The target is a bacterial Mor transcription activator domain-containing protein.

Target sequence: MRYQKANEILPEELVELIQNYIDGEYVYIPRKQENKRTWGQQTGAREERRLRDRSIYADYVSGICVKLLAERYYLSEKSIQRIVLQEKKSKEKQ

Starting binder sequence: HHHDEIRARLLEHKIEIVRGMLANLRAGDLKDVIYFEIPGAKGSPEAALAEARRHPEEARRRTIAVMEAALAELQRRLREVRARLQ

A model of the two together, with the target as the first chain:
Amino acid sequence: MRYQKANEILPEELVELIQNYIDGEYVYIPRKQENKRTWGQQTGAREERRLRDRSIYADYVSGICVKLLAERYYLSEKSIQRIVLQEKKSKEKQ
Amino acid sequence: HHHDEIRARLLEHKIEIVRGMLANLRAGDLKDVIYFEIPGAKGSPEAALAEARRHPEEARRRTIAVMEAALAELQRRLREVRARLQ
């Protein structure tokens, strides 16, 4: 049996979007192939996440509320709150 | 506005991911699949896998339908963000 958790291999926004169409179920996903690009693994995924999180935090500090951030970034409010907290801790260590 | 440029790039990357998944799904190689647990999944993963293995074309069609809906929504979101950049 082969299965993986979506949150371990796909961007959070994509998982949250897919959940609108699948009510907490198991989804058939094509296997990664040697010469095929896979979803969830890519050049730029790490940098994309860094840019996203910095942008979210900057907007938060400027006064944009969590609800509007969730709408703009297509994430849950819980995800926005987690990101803001993570970025806040990162800034305090600098 | 420059944050809308970042938001557009984020959406473009997700669109690329979904297009790649659709290309693989449409190519029809059903022998090599990984079953994906979406958060909040109910029921037995073994039962879901067994059902998918008994009806692989149904499982493929269902996943294609989901990914096509996701792609359409991502494209809609990208158009919305690009309109704000104008």

All structures and outcomes here are computed predictions, judged at the binding interface rather than measured.

Q: Arg77, in the binder's third helix, rests against target Tyr74. Would R77Y help or hurt the interaction?

A: Hurt, the prediction says. The design has no reliable placement on the target, so its contacts cannot tell us why. The starting binder remains the running best.

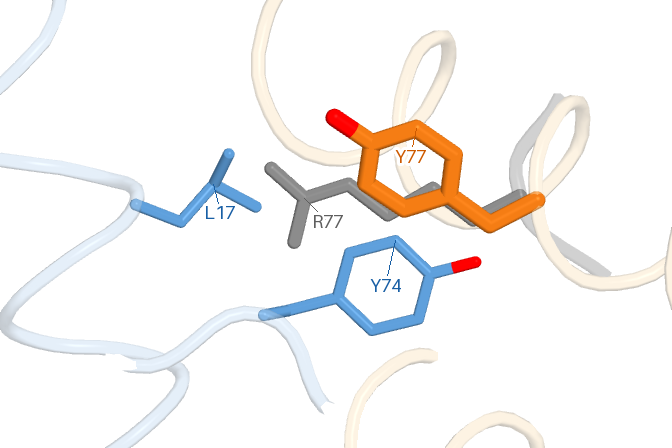
R77Y beside target Leu17 and Tyr74, with the old side chain gray, the new one orange and target residues blue. The close-ups each come from a single predicted structure, whose polar contacts are dashed; some don't hold up in repeat predictions, and the text doesn't count them.

Q: Binder Thr63, also in the third helix, touches target Val27 and Tyr28 and hydrogen-bonds to the Tyr28 backbone. Would you expect T63N to loosen the binder's hold?

A: No, the modelled hold tightens, and this becomes the running best. Asn63 keeps the Val27 contact and the hydrogen bond, so its amide may simply fit this stretch of backbone better than a hydroxyl does.

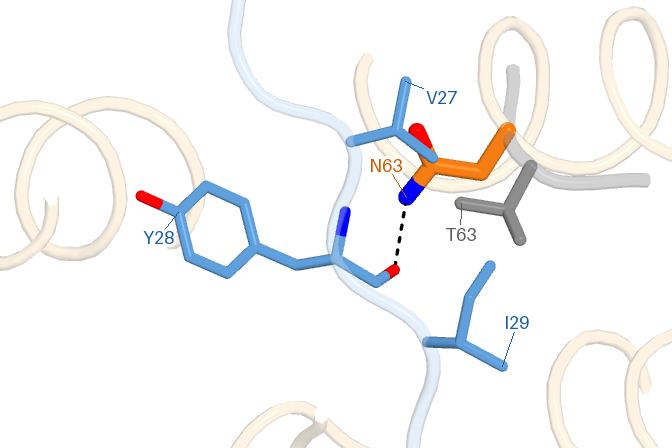
T63N with target Val27, Tyr28 and Ile29.

Q: Ile6, in the binder's first helix, lies against target Leu51. Is predicted binding lower or higher after I6Q?

A: Much lower. Gln6 only grazes Leu51, probably because a polar amide is a poor partner for a hydrocarbon side chain. Ile6 stays.

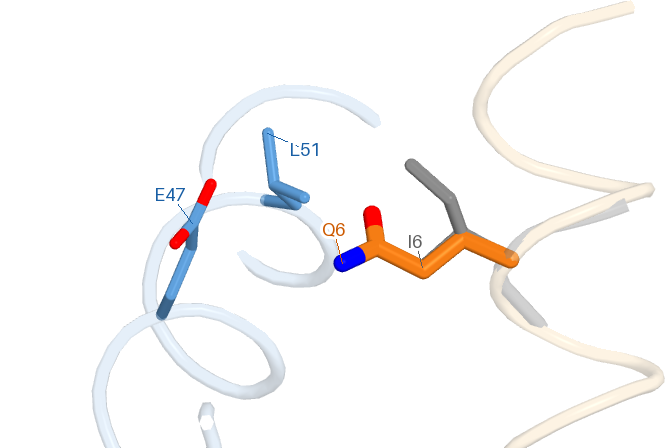
I6Q near target Glu47 and Leu51, with the old binder laid onto the new pose.

Q: Tyr35, on the binder's strand, contacts target Tyr3, Gln4, Lys5, Tyr26 and Tyr28, and makes backbone hydrogen bonds with Gln4 and Ala6. Would Y35V help or hurt?

A: It is predicted to hurt. Val35 touches target Met1, Tyr26 and Tyr28, and its backbone pairing shifts to Arg2 and Gln4. Valine suits strands, but seems too small to cover the same surface as the ring.

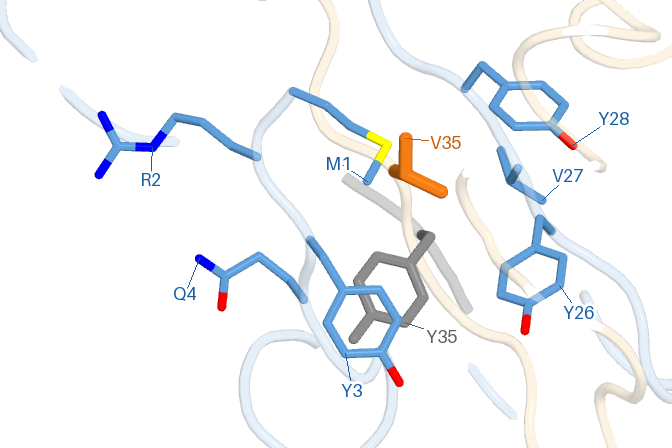
Y35V among target Met1 to Gln4 and Tyr26 to Tyr28.

Q: The binder's first-helix His3 touches target Ser55 and hydrogen-bonds to Asp59, while its loop residue Lys31 pairs backbones with target Arg2. Would you expect H3R with K31D to loosen the hold?

A: No, the computed hold is about the same, and neither replacement is kept. Arg3 forms a salt bridge with Asp59, while Asp31 hardly reaches the target. A gain and a loss may cancel, or both may matter little.

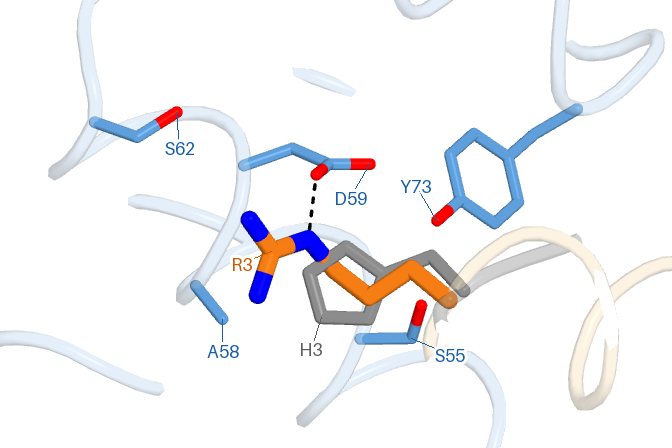
H3R with target Ser55, Ala58 and Asp59.

Q: Glu46, in the binder's second helix, leans on target Tyr3 and hydrogen-bonds to it. Is modelled binding lower or higher after E46L?

A: Lower. Leu46 loses Tyr3 and merely brushes target Met1. Its side chain cannot form a hydrogen bond, and it apparently finds no hydrophobic contact to compensate.

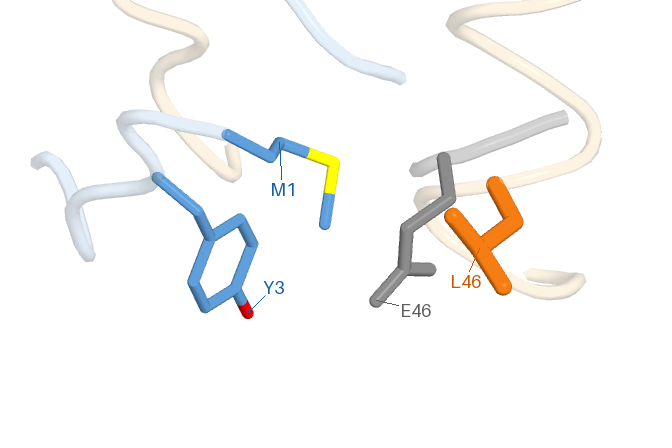
E46L near target Met1 and Tyr3.

Q: Gly28 sits in a binder loop, just within reach of target Pro30. Would G28V help or hurt the interaction?

A: Hurt, and badly, in the prediction. No dependable bound arrangement emerges. The loop may be disturbed, but the faint original contact does not explain so large a loss.

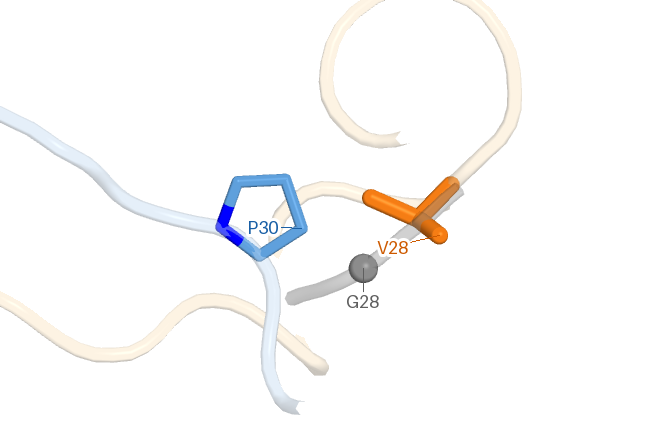
G28V beside target Pro30.

Q: The binder's first-helix Leu25 meets target Ile29 and Pro30, and its third-helix Ala69 meets target Tyr21. Would you expect L25W with A69Y to loosen the hold?

A: Yes, the predicted hold loosens greatly, and the binder's position becomes uncertain. Large rings may crowd places that smaller side chains already fill, though neither replacement can be blamed separately.

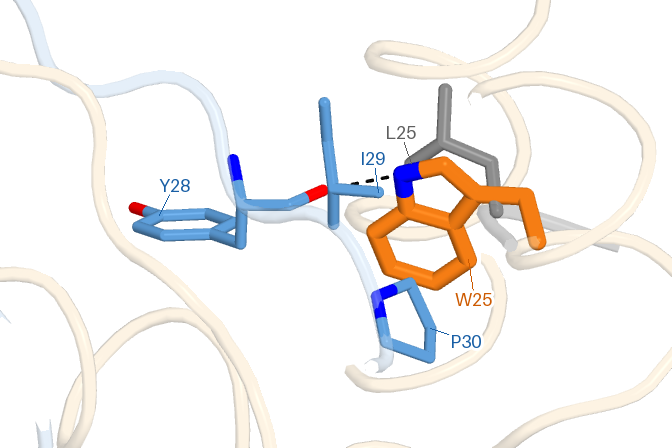
L25W with target Tyr28, Ile29 and Pro30.

Q: Val33, on the binder's strand, nestles among target Tyr3, Tyr28 and Ile29 and pairs backbones with Arg2 and Gln4. Is computed binding lower or higher after V33E?

A: Far lower, with no trustworthy model of the complex. A likely reason is the cost of burying a negative charge among aromatic and aliphatic side chains.

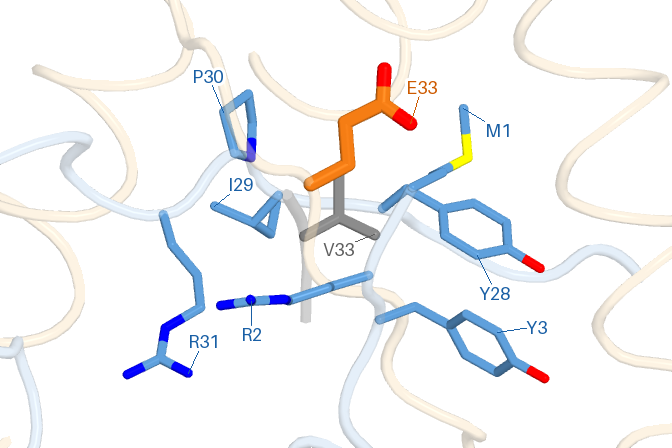
V33E laid onto the earlier design's pose, near target Tyr3, Tyr28 and Ile29.

Q: Lys14, in the binder's first helix, touches target Glu13 and Leu14. Would K14D help or hurt?

A: It is predicted to help, and it joins T63N in the running best. Asp14 still touches Leu14 but sits near the like-charged Glu13, so the local contacts do not explain the gain. Small shifts along the helix may contribute, since binder Ile6 now reaches target Arg52.

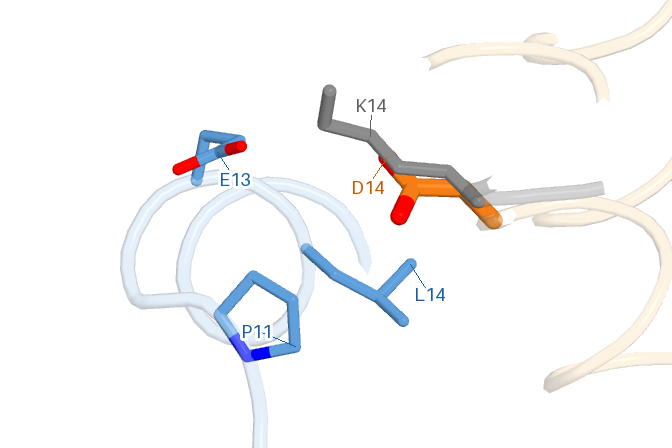
K14D with target Pro11, Glu13 and Leu14.

Q: The binder's first-helix Leu10 lies along target Glu48, Arg49 and Arg52, and its second-helix Leu49 contacts target Tyr3 and Tyr28. Would you expect L10H with L49D to loosen the hold?

A: Yes, the modelled hold loosens sharply. His10 keeps only Arg52, and Asp49 trades the tyrosines for target Met1. Both replacements remove nonpolar surface, which plausibly explains the loss, but their shares are unknown.

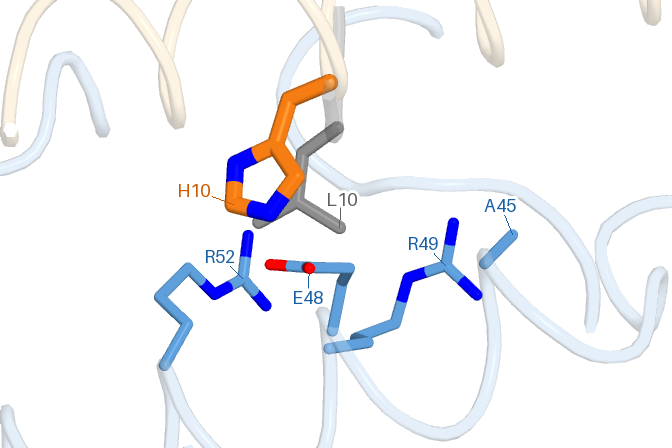
L10H among target Ala45, Glu48, Arg49 and Arg52.

Q: Gly43, in a binder loop, hydrogen-bonds through its backbone to target Glu25 and Tyr26. Is predicted binding lower or higher after G43M?

A: Neither; it is essentially the same, and glycine stays. Met43 makes the same bonds, presumably because they need no particular side chain.

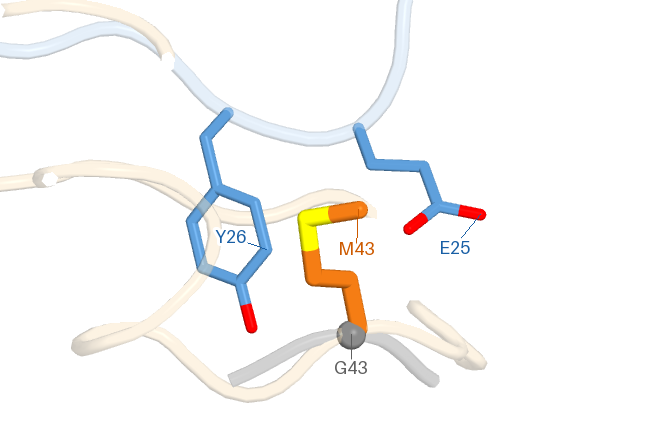
G43M beside target Glu25 and Tyr26.

Q: The binder's first-helix His13 touches target Ala45, and its third-helix Met67 touches target Ile18 and Ile29. Would H13R with M67L help or hurt?

A: Hurt, by a wide computed margin. Arg13 contacts target Pro11 instead, while Leu67 keeps methionine's partners. Binder Leu10 also loses target Arg49, which suggests a disturbed first helix, but this design isolates neither replacement.

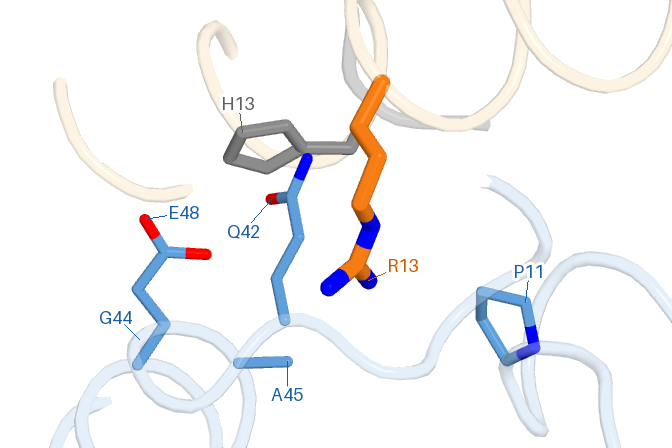
H13R with target Pro11, Gly44, Ala45 and Glu48.

Q: Arg7, in the binder's first helix, rests on target Arg72 and Tyr73 and hydrogen-bonds to the Arg72 backbone. Would you expect R7Q to loosen the hold?

A: No, the predicted hold tightens, and R7Q enters the running best. Gln7 touches Tyr73 and hydrogen-bonds to its backbone. A neutral amide may be favored because it can still donate a hydrogen bond without bringing positive charge near the target's arginines.

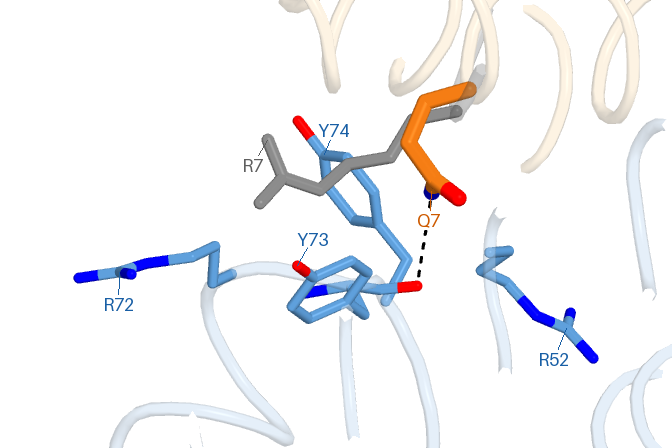
R7Q with target Arg52, Arg72, Tyr73 and Tyr74.

Q: The binder's loop residue Ile38 contacts target Ile22, Glu25 and Tyr26, and its third-helix Val81 contacts target Tyr74. Is modelled binding lower or higher after I38G with V81T?

A: Higher, and both are carried into the running best. Gly38 makes a backbone hydrogen bond with Glu25, while Thr81 scarcely meets Tyr74, which binder Gln7 now touches in place of Tyr73. Glycine's flexibility may let the backbones pair, though the credit cannot be divided.

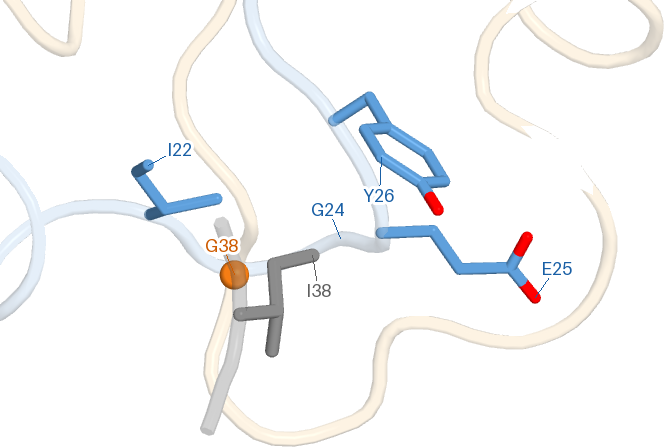
I38G with target Ile22, Gly24, Glu25 and Tyr26.

Q: The binder's loop residue Gly28 still only skims target Pro30. Would G28W help or hurt the interaction?

A: Neither, really, in the prediction, so glycine stays. Trp28 makes only glancing contact with target Tyr28 and Pro30. Size alone therefore cannot explain the G28V result; valine's branching next to the backbone, or the replacements adopted since, might account for the difference.

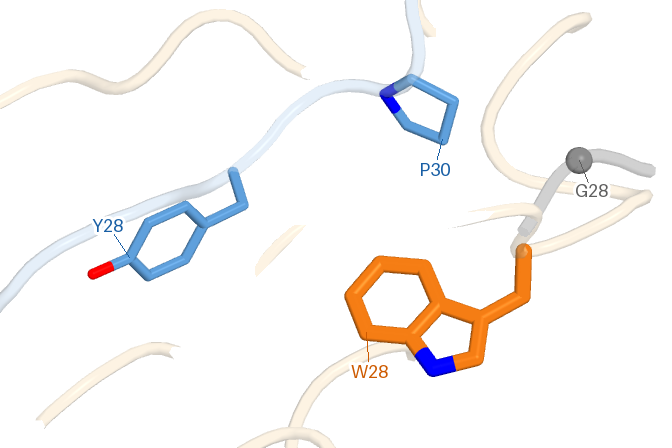
G28W near target Tyr28 and Pro30.

Q: The binder's third-helix Asn63 touches target Val27 and hydrogen-bonds to the Tyr28 backbone. Would you expect N63L to loosen the hold?

A: Yes, the computed hold loosens. Leu63 spreads over target Val27, Tyr28 and Ile29 but gives up the hydrogen bond, which seems to be worth more than the added contact. Threonine makes that bond too, so asparagine's advantage probably also involves shape.

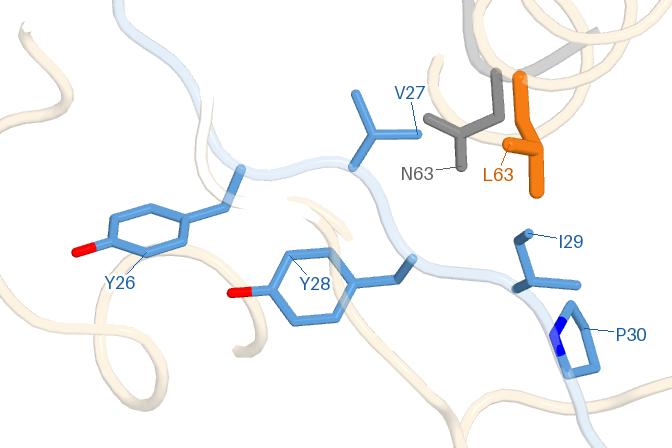
N63L along target Tyr26 to Pro30.

Q: Ile34, on the binder's strand, sits among target Ala6, Ile9, Ile29, Arg31 and Trp39, while the binder's third-helix Arg77 rests on target Tyr74. Is predicted binding lower or higher after I34R with R77W?

A: Lower. Arg34 hydrogen-bonds to target Gln4, but loses nonpolar contacts and brings its charge close to Arg31. Trp77 adds target Leu17 but loses a backbone hydrogen bond to Tyr74. Repulsion is a plausible cause, though either replacement could be responsible.

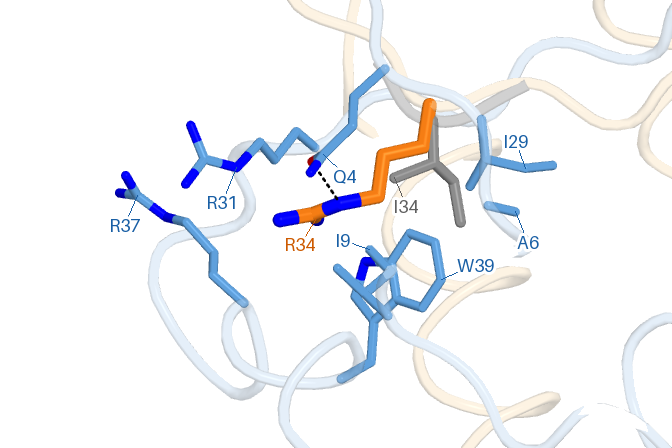
I34R among target Gln4, Ile9, Ile29, Arg31 and Trp39.

Q: Pro39, in a binder loop, lies against target Ile22. Would P39Y help or hurt?

A: Neither, as modelled, and the running best stands. Tyr39 only brushes target Ile22 and Gly24, so the larger ring seems to find little to hold.

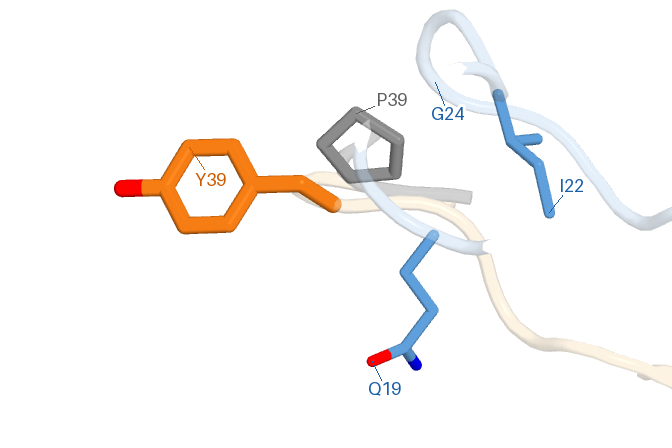
P39Y near target Gln19, Ile22 and Gly24.

The best design overall carries R7Q, K14D, I38G, T63N and V81T. Its predicted interface is confident, and it ranks far above the starting binder.

Best design sequence: HHHDEIQARLLEHDIEIVRGMLANLRAGDLKDVIYFEGPGAKGSPEAALAEARRHPEEARRRNIAVMEAALAELQRRLRETRARLQ

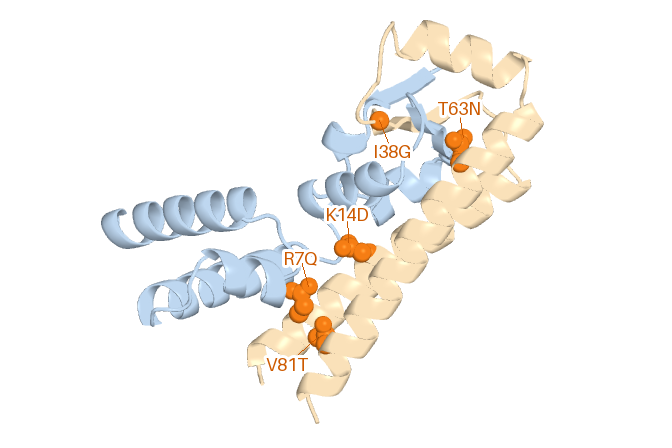
The whole final complex, with the target pale blue, the binder pale orange and side chains that differ from the start as orange spheres.

So what does this target want from a binder? The predictions favor a strand that pairs backbones with the target's N-terminal segment and its Val27 to Arg31 stretch. That binder strand carries nonpolar Val33 and Ile34 and aromatic Tyr35 and Phe36, although Phe36 is never varied. Around it, the models favor hydrophobic Ile6 against target Leu51, a hydrogen-bonding Glu46 at target Tyr3, and Asn63 at the target's Tyr28 backbone. The binder's leucines at 10, 25 and 49 also look worth keeping, on the evidence of paired replacements.

Near the target's arginines, the predictions favor less positive charge on the binder's first helix: neutral Gln7, and acidic Asp14, which in the best design forms a salt bridge with target Arg49. Binder Gly38 is favored in company with Thr81, while large side chains at loop positions 28, 39 and 43 bring no computed gain. The replacements to avoid are those that put charged or polar groups into the nonpolar contacts, shrink Tyr35 or remove the hydrogen bonds at 46 and 63, along with valine at 28, tyrosine at 77, and the pairs L25W with A69Y and H13R with M67L.